Fitting a minibinder to a halobacterial winged helix domain

A surface that mixes acidic side chains with exposed hydrophobic ones poses a chemical problem: a binder has to cover the nonpolar parts without stranding charged groups away from water. The target here, a winged helix-turn-helix DNA-binding protein from Halobacteria (possibly a single domain of it), presents such a surface.

The target sequence is: MRHSGTWMTVWDDRILEYIREKEGAAVGEISDSEGVRVSQPTVSRRCQKLAEHGLLTPLGNGVYVITDEGIAYLDEEYDAEAGAYMNAGEQNGPTASGQEKTNG

The starting design, an 88-residue minibinder, is: PSEREMKALDSILSYLVAGLKGSPEERELLKKIMRRAIEEFEDPEAVLEAVREEAARQGVSYDAEQADRVLRRLIAHVERRRAREAAQ

This is the structural model for those sequences.
């Protein structure tokens, strides 16, 4: 079971999965996919939010790539609400700086 | 080296160059120049220089400041992905 955050919506997992599988994607490509059935403006807002929480990295021109944390979230190894890795965050997990991506 | 990496790079570059000025032919050529530079060099500065030199040689005009920012981020991502795959 993935450890989602209260800030996440049902489409965030589908967006992350698509970007991981394609190893990078533009919002237009994501919104055209069969697995993500929401408008391009909606996809753009979700990608920005995911990047703010460190699960994606923006490359410019609406292109995003997945981070190590984003992969770990999909693999049930990262707690998106706490902003911390599972087990490794047993200390101060809920406040792992859950801000802009710091590891790239 | 993987066909997934090559497809992903091609797709990413297509979208990145679409945001730049130029004819469709110039943008397609710029994409190929960038892809080859990323394949040949690992150092970001070497990639940026190779793109600028080859684009000039082929007469391709582009927004170098924007392209440099985007290429640095893409190179960093490619490096991180390759490191993950090597650790598997």
């Amino acid at each position: 079971m993935r450890h989602s955050g209260t800030w996440m919506t049902v489409w965030d997992d589908r967006i992350l999965e698509y970007i991981r599988e394609k190893e990078g994607a533009a919002v237009g490509e994501i919104s055209d996919s069969e697995g993500v059935r929401v408008s391009q403006p909606t996809v753009s807002r979700r990608c920005q939010k995911l990047a703010e929480h460190g699960l994606l990295t923006p490359l410019g021109n609406g292109v995003y790539v997945i981070t190590d944390e984003g992969i770990a979230y999909l693999d049930e190894e990262y707690d998106a609400e706490a902003g911390a890795y599972m087990n490794a965050g047993e200390q101060n997990g809920p406040t792992a700086s859950g801000q802009e991506k710091t590891n790239g | 080296p993987s066909e997934r990496e090559m497809k992903a790079l091609d797709s990413i570059l297509s979208y990145l160059v679409a945001g730049l000025k130029g004819s469709p032919e110039e943008r397609e050529l710029l994409k190929k120049i960038m892809r080859r530079a990323i394949e040949e060099f690992e150092d970001p500065e070497a990639v940026l220089e190779a793109v600028r030199e080859e684009a000039a040689r082929q007469g391709v005009s582009y927004d170098a400041e924007q392209a440099d920012r985007v290429l640095r981020r893409l190179i960093a991502h490619v490096e991180r992905r390759r490191a993950r795959e090597a650790a598997q």

All structures and changes in binding described here are computed, with nothing measured by experiment.

The binder meets the target with its first and fourth helices. Each mutant is made from, and compared with, the parent sequence, meaning the best design so far.

The first mutant is V70S, in helix 4, and computed binding goes up sharply. Valine only grazes target L59, whereas serine hydrogen bonds to that residue's backbone. The gain probably comes from giving a polar partner to an accessible backbone group on a target strand. V70S enters the parent sequence.

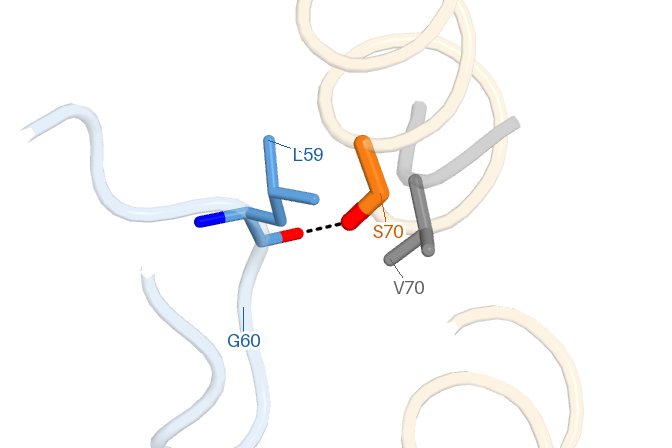
V70S beside target L59 and G60, with the old side chain gray, the new one orange and target residues blue. Throughout, dashed lines are the polar contacts of just the one model drawn; the discussion ignores those that don't recur across predictions.

With L74I, one turn along helix 4, computed binding goes down steeply. Both isomers rest against target L59, but binder L16 loses its contacts with target L59, G60 and V63, while binder I12 picks up L59. Isoleucine branches closer to the backbone, and that difference in shape may disturb the neighboring packing. L74 stays.

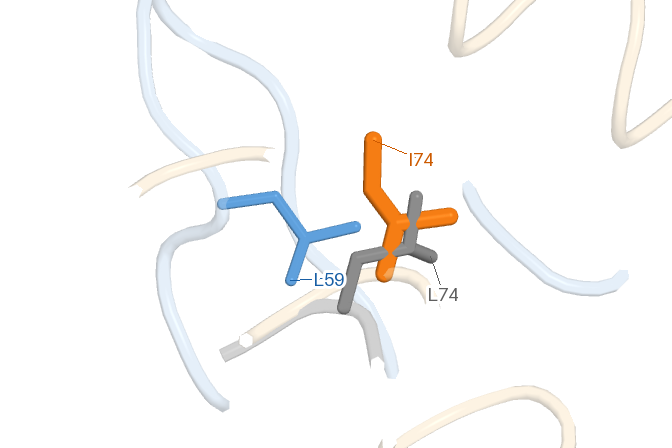
L74I beside target L59.

E5N, in helix 1, sends computed binding down and is dropped. Removing a negative charge near target E23 might seem helpful, but both side chains only brush that residue, and the contacts do not explain the loss.

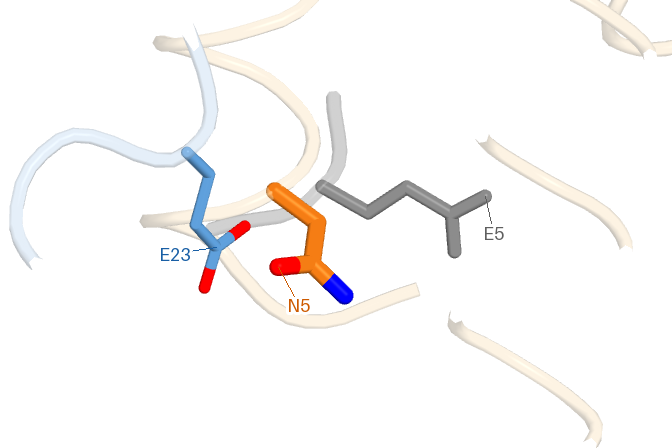
E5N with target E23.

Y15N/Q66L alters helices 1 and 4 together, and computed binding goes up. Like tyrosine, N15 lies against target A26 and V63 and hydrogen bonds through its backbone to target N61, but it adds a hydrogen bond to target E29. Position 66 has no lasting target contact before or after. The new bond is a plausible cause, though neither change is tested alone. Both are carried forward.

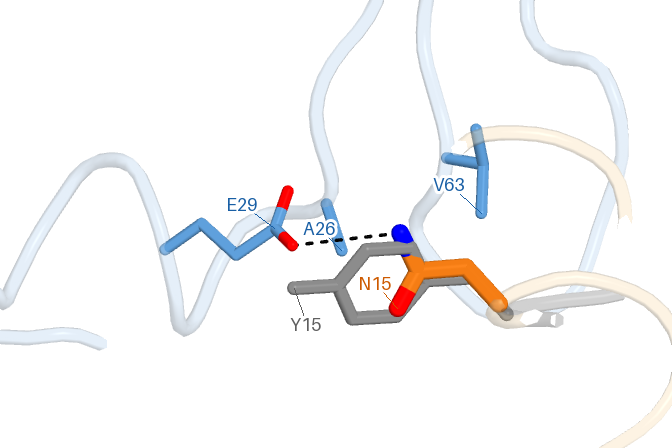
Y15N among target A26, E29 and V63.

For N15D/A18S, both in helix 1, computed binding goes down a long way. Aspartate keeps the backbone bond to target N61 but loses the packing against A26 and V63, and it faces target E29 with a like charge where asparagine offered a hydrogen bond donor. Position 18 skims N61 either way. Repulsion is a likely contributor, although the two changes cannot be separated. Neither is kept.

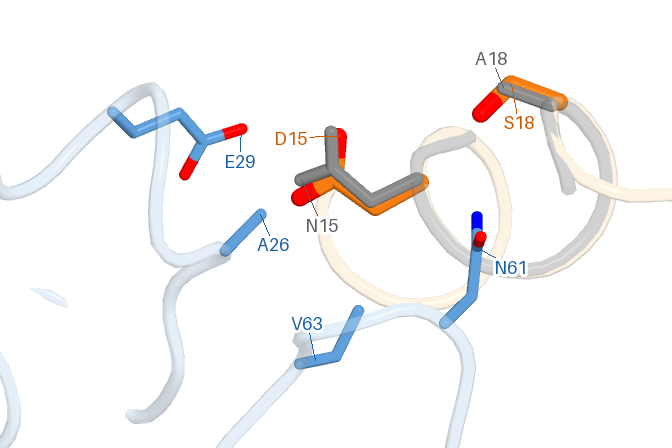
N15D/A18S with target A26, E29, N61 and V63.

Next is R80P, in helix 4, where computed binding goes down heavily. Arginine has only marginal contact with target D68, yet the mutant cannot be placed reliably on the target. Proline lacks the backbone NH that a helix uses for hydrogen bonding, so damage to helix 4 is a reasonable inference. R80 remains.

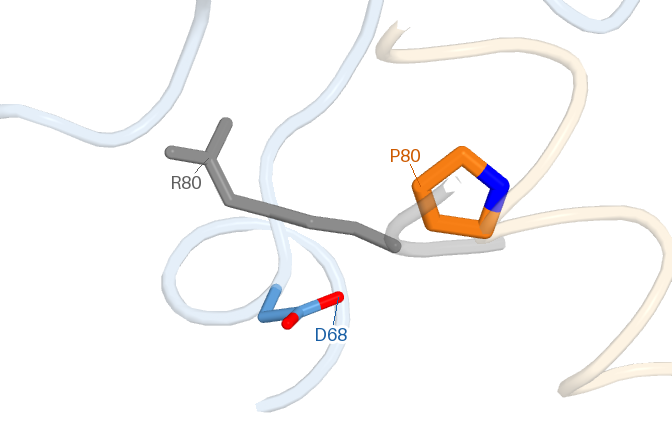
R80P near target D68.

S70Y/H77W, both in helix 4, leaves computed binding about level. Tyrosine gives up the hydrogen bond to the target L59 backbone and leans on G60 instead. Tryptophan keeps histidine's contact with target V65, reaches E23 and hydrogen bonds to the I66 backbone, while binder R84 gains packing against target D68. Gains at one site may offset a loss at the other. The parent sequence is unchanged.

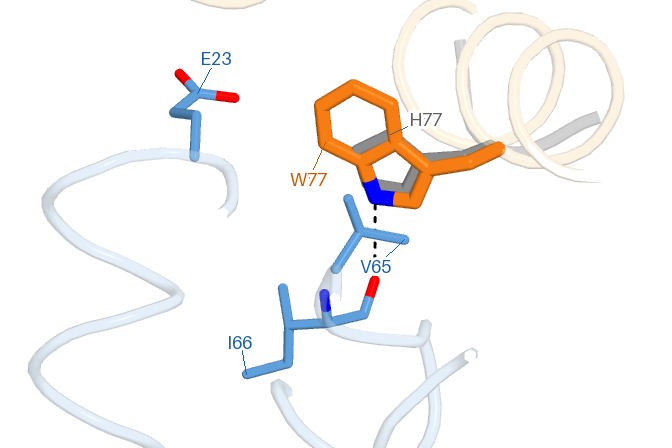
H77W with target E23, V65 and I66.

R73Y, also in helix 4, drives computed binding far down. Arginine hydrogen bonds to the backbone of target P58 and lies along L59, whereas the tyrosine mutant has no dependable modelled position on the target. A rigid ring may be unable to reproduce arginine's flexible reach. The change is discarded.

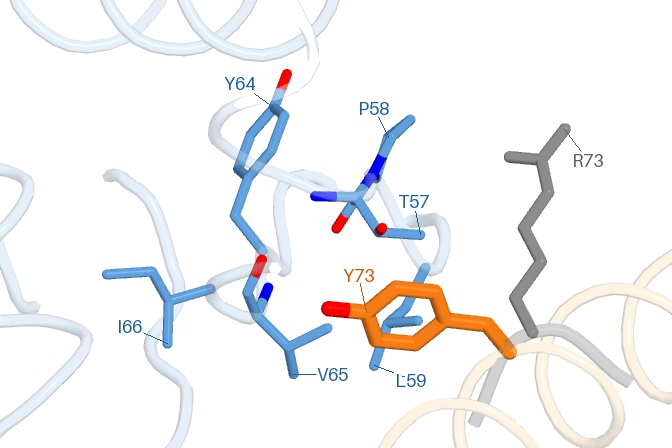
R73Y, laid onto the parent sequence's pose, with target T57, P58, L59, Y64, V65 and I66.

When S11D/R81M changes helices 1 and 4, computed binding goes down sharply. Methionine loses arginine's salt bridge to target E23 and scarcely reaches that residue. S11 lightly touches target E29, while D11 makes no persistent contact. Both changes make the binder more negative opposite an acidic surface, so either could contribute. Neither is retained.

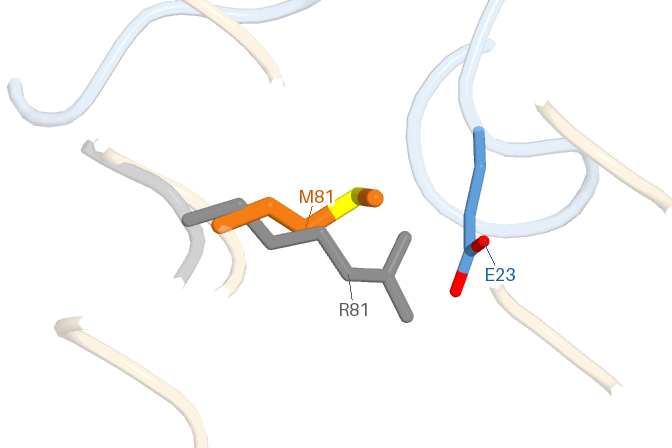
R81M beside target E23.

R84A, near the end of helix 4, brings computed binding down. Arginine forms a salt bridge with target D68 and rests on I71, and alanine holds neither. Losing both charge and reach probably accounts for the result, and R84 stays.

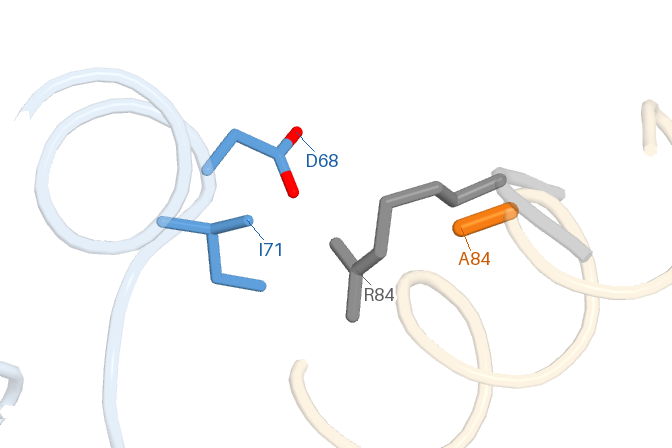
R84A with target D68 and I71.

With G19N, in helix 1, computed binding goes down. Asparagine presses against target N61, which glycine hardly meets, so added contact is not necessarily a benefit. The contacts give no clear reason for the loss. Glycine is kept.

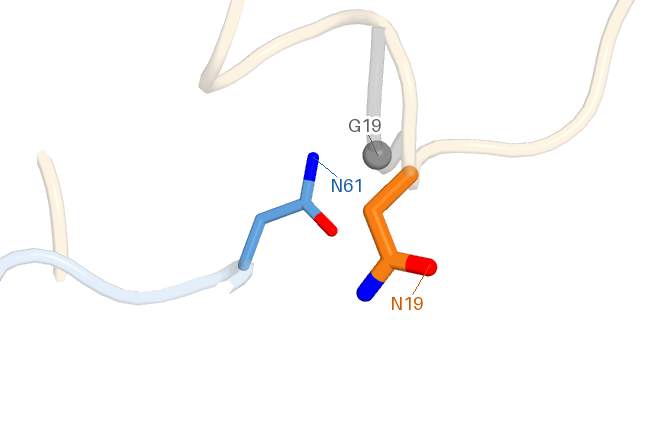
G19N beside target N61.

L16V shortens a side chain in helix 1, and computed binding goes down. Leucine covers target L59, G60 and V63, while valine only grazes L59 and V63. Binder N15 also loses its hydrogen bond to target E29, and binder E85 comes close to the like charge of target E23. Leucine's length appears to help seat the helix, and it remains in place.

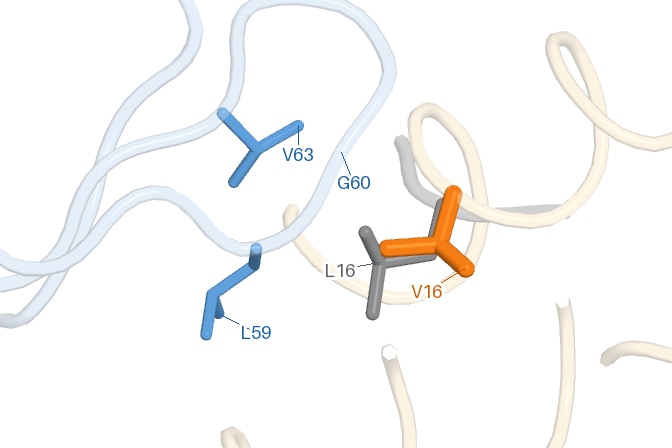
L16V with target L59, G60 and V63.

The helix 4 change R80K makes little difference to computed binding and is not adopted. Both side chains make only glancing contact with target D68. Tolerance of lysine supports the idea that proline's effect here arises from the backbone.

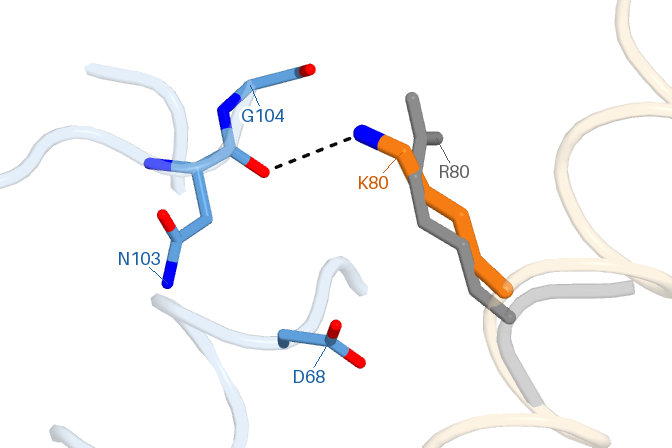
R80K with target D68, N103 and G104.

After A18G, in helix 1, computed binding holds roughly steady. Either residue just brushes target N61, suggesting that the methyl group adds little at the interface. The parent sequence keeps alanine.

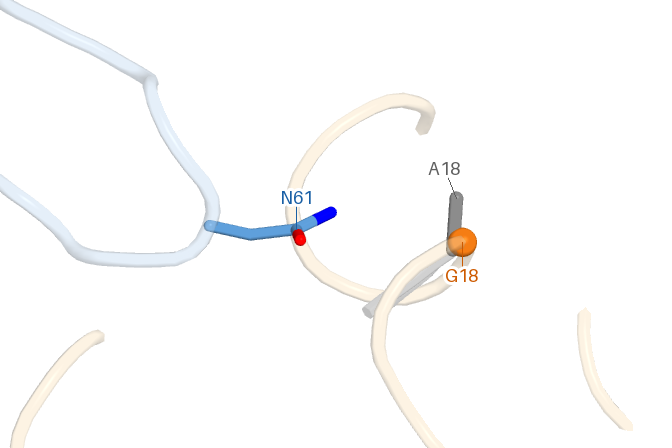
A18G near target N61.

K21G falls in the loop after helix 1, and computed binding goes up. Neither residue has a steady contact with the target, so contacts cannot explain the gain. Glycine may let the loop turn more easily, but that is conjecture. K21G joins the parent sequence.

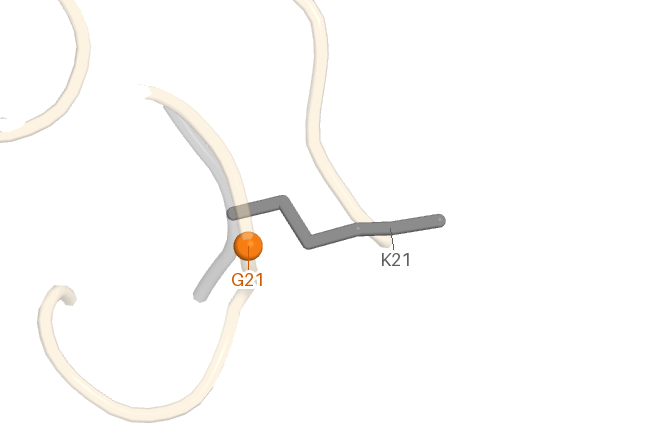
K21G, with no target residue close enough to be drawn.

With H77E, in helix 4, computed binding goes down by a large margin. Glutamate still touches target V65, but packing around target L59 shifts: binder L74 loses it, while I12 and R73 gain it. A new negative charge may be poorly suited to this acidic neighborhood, where neutral tryptophan is tolerated, at least alongside S70Y. H77 stays.

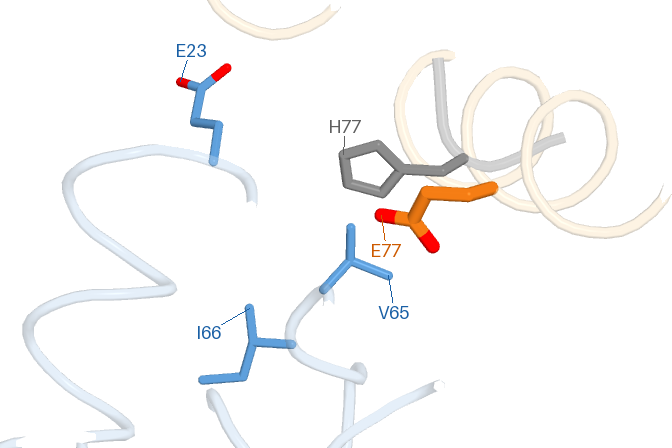
H77E with target E23, V65 and I66.

The best design overall carries Y15N/K21G/Q66L/V70S. Its computed binding is far above that of the starting design, and its interface is predicted with confidence.

Its sequence is: PSEREMKALDSILSNLVAGLGGSPEERELLKKIMRRAIEEFEDPEAVLEAVREEAARQGVSYDAELADRSLRRLIAHVERRRAREAAQ

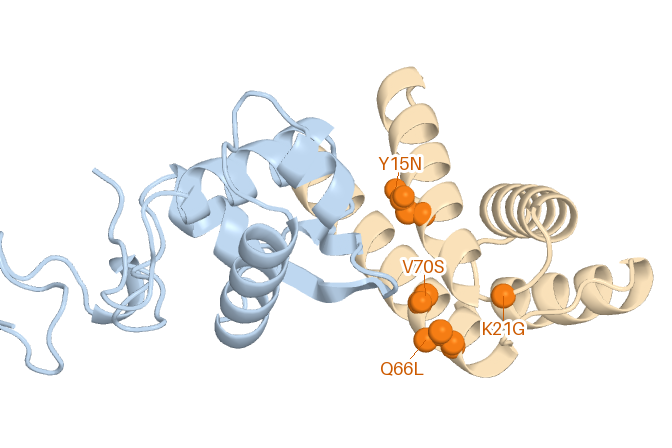
The whole final complex, with the target pale blue, the binder pale orange and side chains that differ from the start as orange spheres.

The predictions favor a binder that covers the target's hydrophobic strand residues with closely fitting side chains: I12 on V63, L16 across L59, G60 and V63, L74 on L59, and H77 on V65. Leucine is preferred to the beta-branched alternatives tried at 16 and 74. Around this patch, the models favor hydrogen bonding groups. Serine at 70, which meets the target L59 backbone, gives the clearest single gain, while R73 reaches the P58 backbone and N15, introduced together with L66, pairs with target E29.

The acidic rim is best matched in the predictions by long, positive side chains, with binder R4 pairing with target E21 and E23, R81 with E23, and R84 with D68. Glycine is favored over asparagine at 19 and over lysine at 21, and glutamate over asparagine at 5, for reasons the contacts leave open. The predictions argue against proline at 80 within helix 4, tyrosine at 73, removal of the salt bridges, and new acidic residues facing the target, as at 77 and possibly at 11 and 15, where aspartate is tested only in paired changes.